# Fitting a nanobody to EPS8L2

This site on human EPS8L2 (epidermal growth factor receptor kinase substrate 8-like protein 2) poses a problem of mixed chemistry. Nonpolar side chains on its strands lie alongside loops bearing a tryptophan and several acidic residues. A binder must cover the greasy parts without depriving charges and backbone groups of their partners.

Every structure and outcome here was computed, with a model's rating of the predicted interface standing in for an experiment.

Target sequence: MHETSQYHVQHLATFIMDKSEAITSVDDAIRKLVQLSSKEKIWTQEMLLQVNDQSLRLLDIESQEELEDFPLPTVQRSQTVLNQLRYPSVLLLVCQDSEQSKPDVHFFHCDEVEAELVHEDIESALADCRLGKKMRPQTLKGHQEKIRQRQSILPPP

Starting nanobody (VHH): EVQLVESGGGLVQPGGSLRLSCAASGFYFKNYMMSWVRQAPGKGLEWVATIGGSGGSTDYVDSVQGRFTISRDNAKKSLYLQMNSLRAEDTAVYYCAREKFKYNGSYLYFDKRGQGTLVTVSS

A model of the two together, with the target as the first chain:
Amino acid sequence: MHETSQYHVQHLATFIMDKSEAITSVDDAIRKLVQLSSKEKIWTQEMLLQVNDQSLRLLDIESQEELEDFPLPTVQRSQTVLNQLRYPSVLLLVCQDSEQSKPDVHFFHCDEVEAELVHEDIESALADCRLGKKMRPQTLKGHQEKIRQRQSILPPP
Amino acid sequence: EVQLVESGGGLVQPGGSLRLSCAASGFYFKNYMMSWVRQAPGKGLEWVATIGGSGGSTDYVDSVQGRFTISRDNAKKSLYLQMNSLRAEDTAVYYCAREKFKYNGSYLYFDKRGQGTLVTVSS
Repeated sequence: MHETSQYHVQHLATFIMDKSEAITSVDDAIRKLVQLSSKEKIWTQEMLLQVNDQSLRLLDIESQEELEDFPLPTVQRSQTVLNQLRYPSVLLLVCQDSEQSKPDVHFFHCDEVEAELVHEDIESALADCRLGKKMRPQTLKGHQEKIRQRQSILPPP
Repeated sequence: EVQLVESGGGLVQPGGSLRLSCAASGFYFKNYMMSWVRQAPGKGLEWVATIGGSGGSTDYVDSVQGRFTISRDNAKKSLYLQMNSLRAEDTAVYYCAREKFKYNGSYLYFDKRGQGTLVTVSS
């Protein structure tokens, strides 16, 4: 039984990996974050990141409302980004569920526990998931909640 | 439970002013960017303004720049839109909206909004 771990993190950015955004690789996303950091203040948002045997969850720090749930099978990549940003300890996650045509890349600053330790915990959970533990049920309930409307309102041209 | 409740809409003549309010509850309000979006009759949603969590960073759609002012009071968990020099084109239902977290790039993604408050600008 995997013990649930919880970390205080700061969300730095999320990018869609799409040619229209000029992001076709993790390296592209890292370069974009570095550019953003050098040109303007990054808006940071405090969250709780939970690691359990089924998913990675992002929670509101005050109410613990679930903001996002990443079932472990949808986590394509976990990676640390050290000393390449003004933030010394950064965790990168690439996630794509079955309803997304393109993956998202999420960046978090890890100030409580170094990103490498959070990353190792995530990799341990992913490895357990891959060893044939079919943790994710194939139901419409979970997918429906994650496909909730992406309301896209583009600024006027 | 997350709640956003708008108020302050009404009927006003062109050139008039209104102040919209949004009461937020159920989340760490100061930790989120907040926006006003609007929907004119028979039209799609239009982004109007956004304010950062600390209140220092604001942005507006060009058509309201200089006429509308977005503000927030984090102690009261409230968001405001001061609308001056109102025009017929500003007639819409106005919604208070929360971004779950910032998506960088060309898209705005709101995970919560209220039921809206109607603003009618008519002579």

Numbering runs sequentially along each chain and follows no antibody scheme. At the start, the binder's CDR3 loop lay against the target's strands, while CDR1 reached target Trp43 and the acidic stretch around Asp60. Each candidate was made from the best design so far and compared with it.

## 1. Ser106Trp/Tyr107Gln

Ser106Trp/Tyr107Gln came out far behind in the prediction and was dropped. In CDR3, Ser106 had hydrogen-bonded to target Glu21 through both backbone and side chain, and Tyr107 had rested on target Ile16. Tryptophan replaced a small hydroxyl with a bulky ring, but the model could not place this candidate reliably, and neither mutation can be blamed alone.

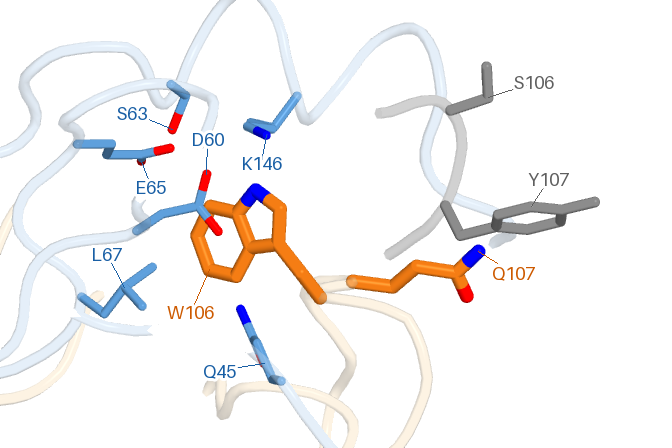
Ser106Trp/Tyr107Gln with the old binder overlaid on the new pose, showing old side chains in gray, new ones in orange and target residues, including Gln45, Asp60 and Glu65, in blue. Only one of the repeated predictions is pictured each time, with dashes for its possible hydrogen bonds; the text counts only contacts that most of the models share.

## 2. Arg98His/Ser106Gly/Tyr107Gln

The calculation strongly disfavored Arg98His/Ser106Gly/Tyr107Gln, so the start was retained. CDR3 Arg98 had formed a salt bridge with target Glu65, which a shorter, mostly neutral histidine would struggle to keep. Glycine also removed the hydroxyl that had met target Glu21. With no dependable pose, these explanations remain inferences.

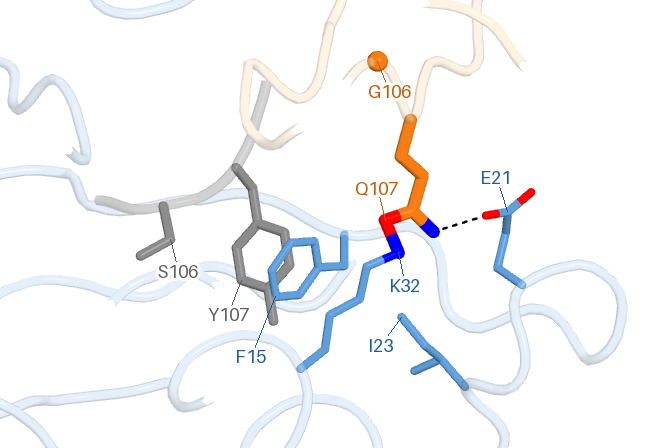
Ser106Gly and Tyr107Gln, with the old binder overlaid on the new pose, and target Phe15, Glu21, Ile23 and Lys32.

## 3. Lys100Ile

Lys100Ile was less likely to bind, by the model, and was set aside. This CDR3 position kept its backbone hydrogen bond to target Gln45 but traded a salt bridge with Glu68 for packing on Leu67. The binder shifted, losing backbone bonds to target Ser63, Asp60 and Glu21. Added nonpolar contact apparently did not repay the polar losses.

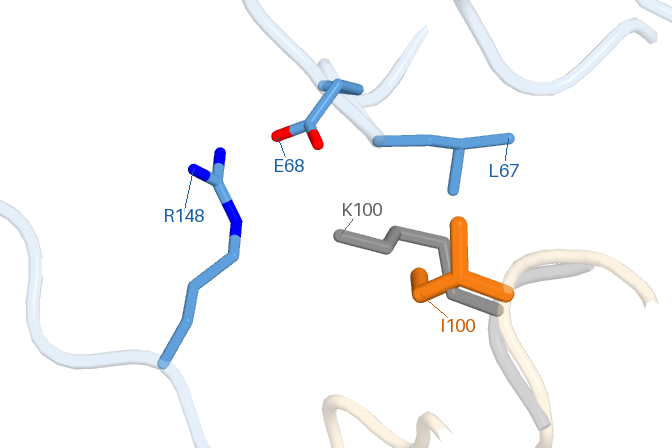
Lys100Ile with target Leu67, Glu68 and Arg148.

## 4. Lys102Gln

Lys102Gln finished about level with the start and was not adopted. Both side chains at this CDR3 position only grazed the target around His11, Ala13 and Thr14, so there may have been little to lose.

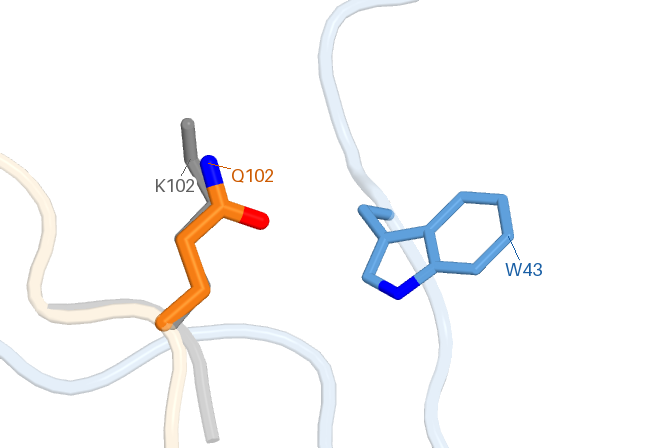
Lys102Gln with target Trp43.

## 5. Arg98Gln/Ser106Gly/Tyr107Gln

Arg98Gln/Ser106Gly/Tyr107Gln was far inferior by the score, leaving the start in place. It removed the charge facing target Glu65, the hydroxyl facing Glu21 and the ring on Ile16, and no trustworthy pose emerged. All three candidates that altered binder positions 106 and 107 together fared similarly, but none separated their roles.

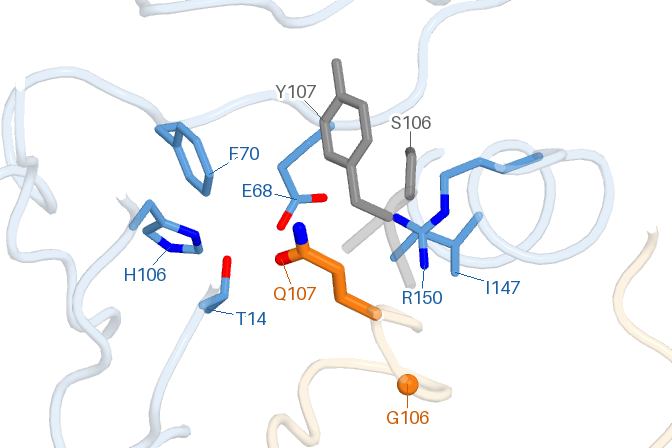
Ser106Gly and Tyr107Gln, with the old binder overlaid on the new pose, and target residues including Thr14, Glu68 and Phe70.

## 6. Lys102Arg

Lys102Arg came out far ahead in the prediction and became the best design so far. Where lysine had only brushed the surface, the backbone of arginine hydrogen-bonded to the backbone of target Thr14. Binder Ser57 gained contact with target Trp43, and binder Asn104 with target Leu36, although two CDR1 backbone bonds and the contact between binder Tyr107 and target Ile16 disappeared.

Lysine and glutamine have the same backbone atoms, so arginine's effect was presumably indirect, perhaps settling CDR3 against the target strand.

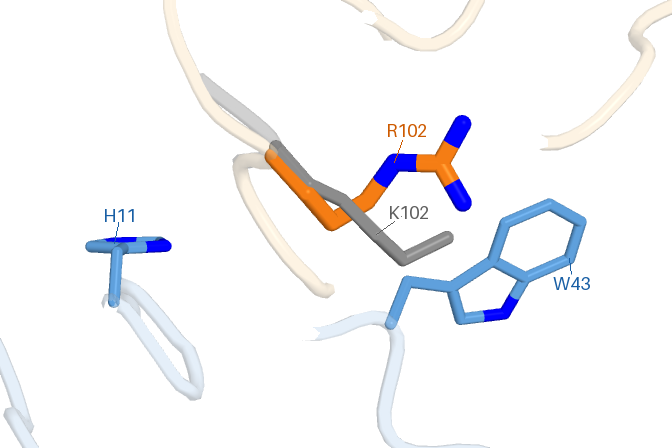
Lys102Arg with target His11 and Trp43.

## 7. Lys100Tyr

With Lys100Tyr, the nanobody was much less likely to bind, by the model, and the mutation was discarded. Lysine had lain against target Leu67 while pairing with Glu68, whereas the tyrosine candidate's placement was uncertain. Both uncharged replacements at binder position 100 had now lost ground, suggesting that its positive charge mattered.

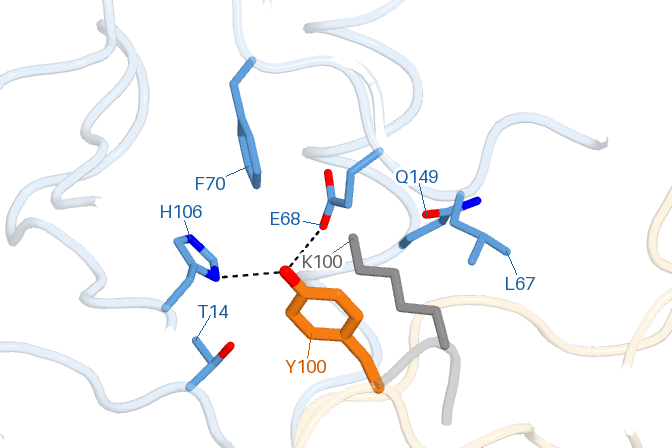
Lys100Tyr with target residues including Leu67, Glu68 and Phe70.

## 8. Asn104Tyr

The calculation slightly favored Asn104Tyr, which was carried forward with Arg102. Like asparagine, this CDR3 tyrosine touched target Ala13, Phe15 and Leu36 and paired backbones with Thr14. Its side chain, however, hydrogen-bonded to the backbone of target Lys41 and Trp43 instead of Thr14. The longer reach may explain the small gain, since one residue now linked a target strand and loop.

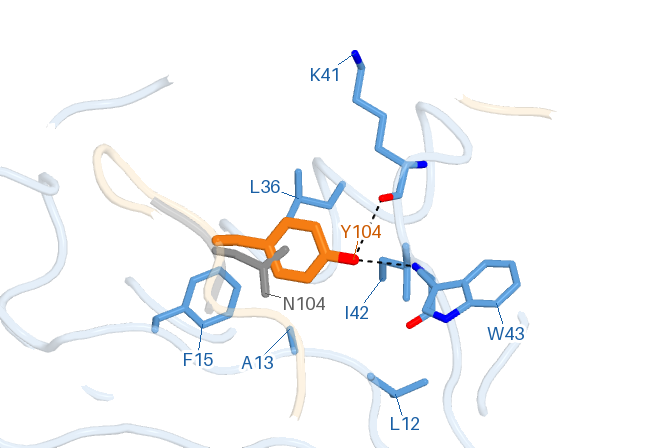
Asn104Tyr with target residues including Phe15, Leu36, Lys41 and Trp43.

## 9. Phe110Ile

Phe110Ile proved inferior by the score and was not kept. Isoleucine preserved this CDR3 position's contact with target Ile153 and added Gln149, but the binder moved, giving up contacts with target Glu65, Ser63 and Trp43. Exchanging a flat ring for a branched side chain may have changed how the whole nanobody sat.

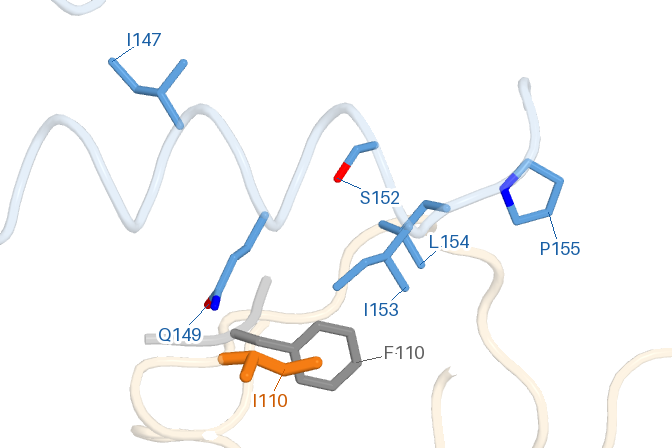
Phe110Ile with target residues including Gln149, Ile153 and Leu154.

## 10. Met33Ser

Met33Ser left the prediction essentially unchanged, so methionine stayed. The smaller CDR1 residue still touched target Trp43, as binder Thr50 and Ser57 now did too, while some contacts elsewhere lapsed. Methionine's length seemed to offer no particular advantage.

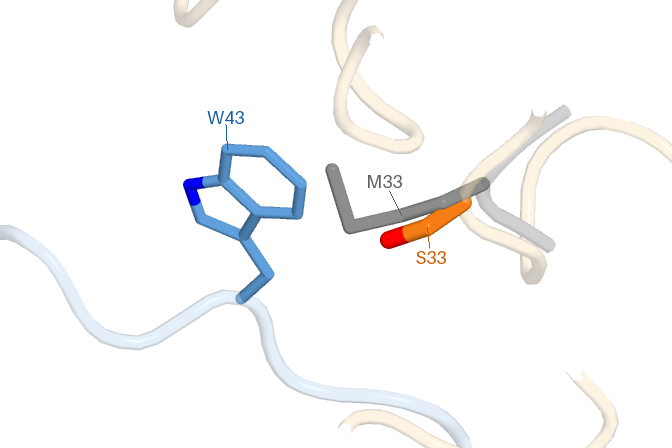
Met33Ser with target Trp43.

## 11. Met33Phe

Met33Phe was superior by the score and joined Arg102 and Tyr104 in the best design so far. Phenylalanine also lay against target Trp43, which gained a contact from binder Arg102, and framework Trp47 reached target Leu154. Since methionine and serine had performed alike, the benefit plausibly came from setting an aromatic ring against the tryptophan.

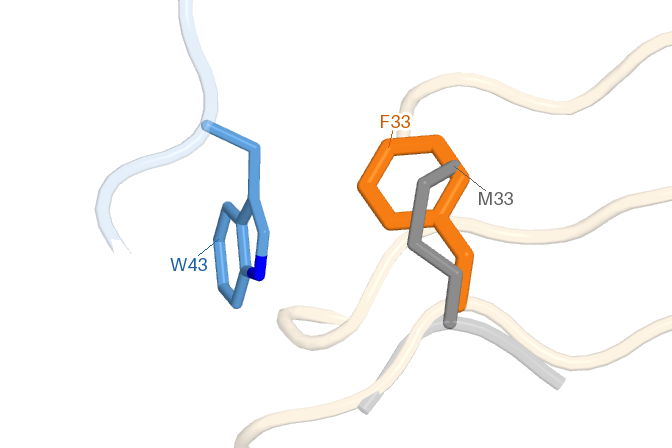
Met33Phe with target Trp43.

## 12. Tyr28Arg

Tyr28Arg fell far behind in the prediction and was rejected. This CDR1 position still touched target Ile61 and Glu62 and gained a salt bridge with Glu46, but lost its backbone bond to Asp60. Binder Phe101 parted from target Met47, binder Arg102 left target Trp43, and binder Lys100 approached the like-charged target Arg150. These scattered costs may have outweighed the new ion pair.

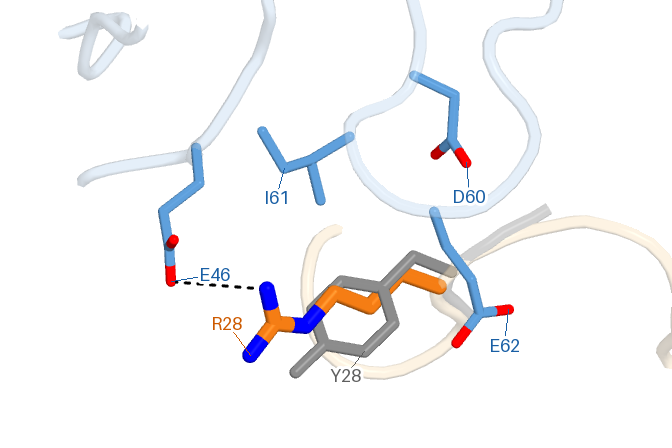
Tyr28Arg with target Glu46, Asp60, Ile61 and Glu62.

## 13. Lys30Phe

Lys30Phe was disfavored by the calculation and went no further. The CDR1 lysine had scarcely reached target Trp43, and phenylalanine settled against it. However, the binder shifted, and its Tyr104 lost the hydrogen bonds to the backbone of target Lys41 and Trp43. Another ring here apparently disturbed the existing arrangement.

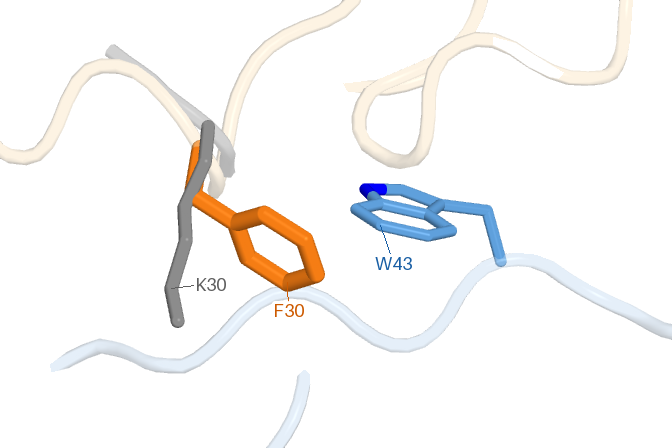
Lys30Phe with target Trp43.

## 14. Tyr107Lys

By the model, Tyr107Lys was about as likely to bind as the best design so far, and tyrosine was retained. This CDR3 position exchanged contact with target Pro156 for Ile153. Such tolerance hints that losing binder Ser106 mattered more in the earlier combinations, although those put glutamine at position 107 in a different background.

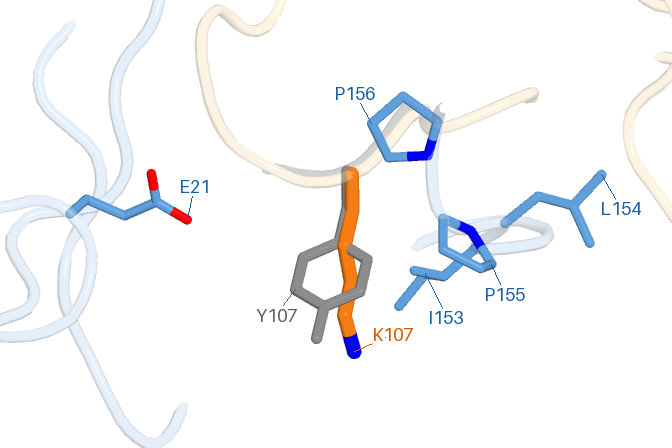
Tyr107Lys with target residues including Glu21, Ile153 and Pro156.

## The final design

The best design overall carried Met33Phe/Lys102Arg/Asn104Tyr. It came out far ahead of the start in the prediction, with a confidently modelled interface.

Final sequence: EVQLVESGGGLVQPGGSLRLSCAASGFYFKNYFMSWVRQAPGKGLEWVATIGGSGGSTDYVDSVQGRFTISRDNAKKSLYLQMNSLRAEDTAVYYCAREKFRYYGSYLYFDKRGQGTLVTVSS

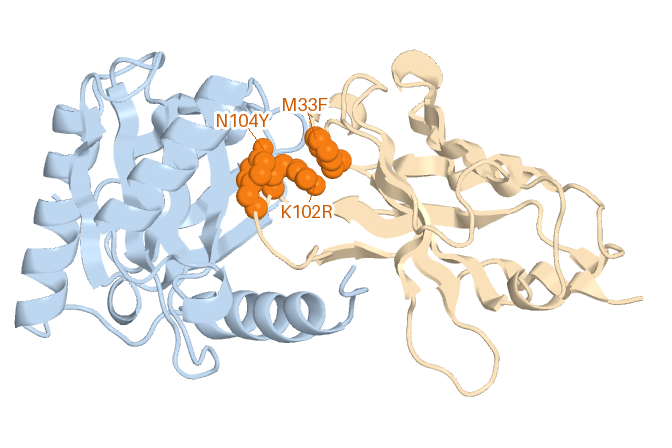
The final complex, with the target in pale blue, the binder in pale orange and the Met33Phe/Lys102Arg/Asn104Tyr side chains as orange spheres.

## What this target wants

The predictions favored a CDR3 paired with the backbone of target Thr14, with arginine at binder position 102 and, by a small margin, tyrosine at 104. In CDR1, they preferred an aromatic ring at 33 against target Trp43, and tyrosine over arginine at 28. They also favored a positive lysine at binder position 100 facing target Glu68, and phenylalanine at 110 against target Ile153.

Other modelled contacts were never tested singly. Binder Phe101 and Tyr103 covered the target's strands, binder Lys77 and Arg98 paired with target Glu62 and Glu65, and binder Ser106 offered a small hydroxyl to target Glu21.

The calculations argued against uncharged residues at binder position 100, changing 106 and 107 together, and adding a ring at 30. More generally, they tended to disfavor an appealing local contact when it came with a shifted binder and lost backbone hydrogen bonds.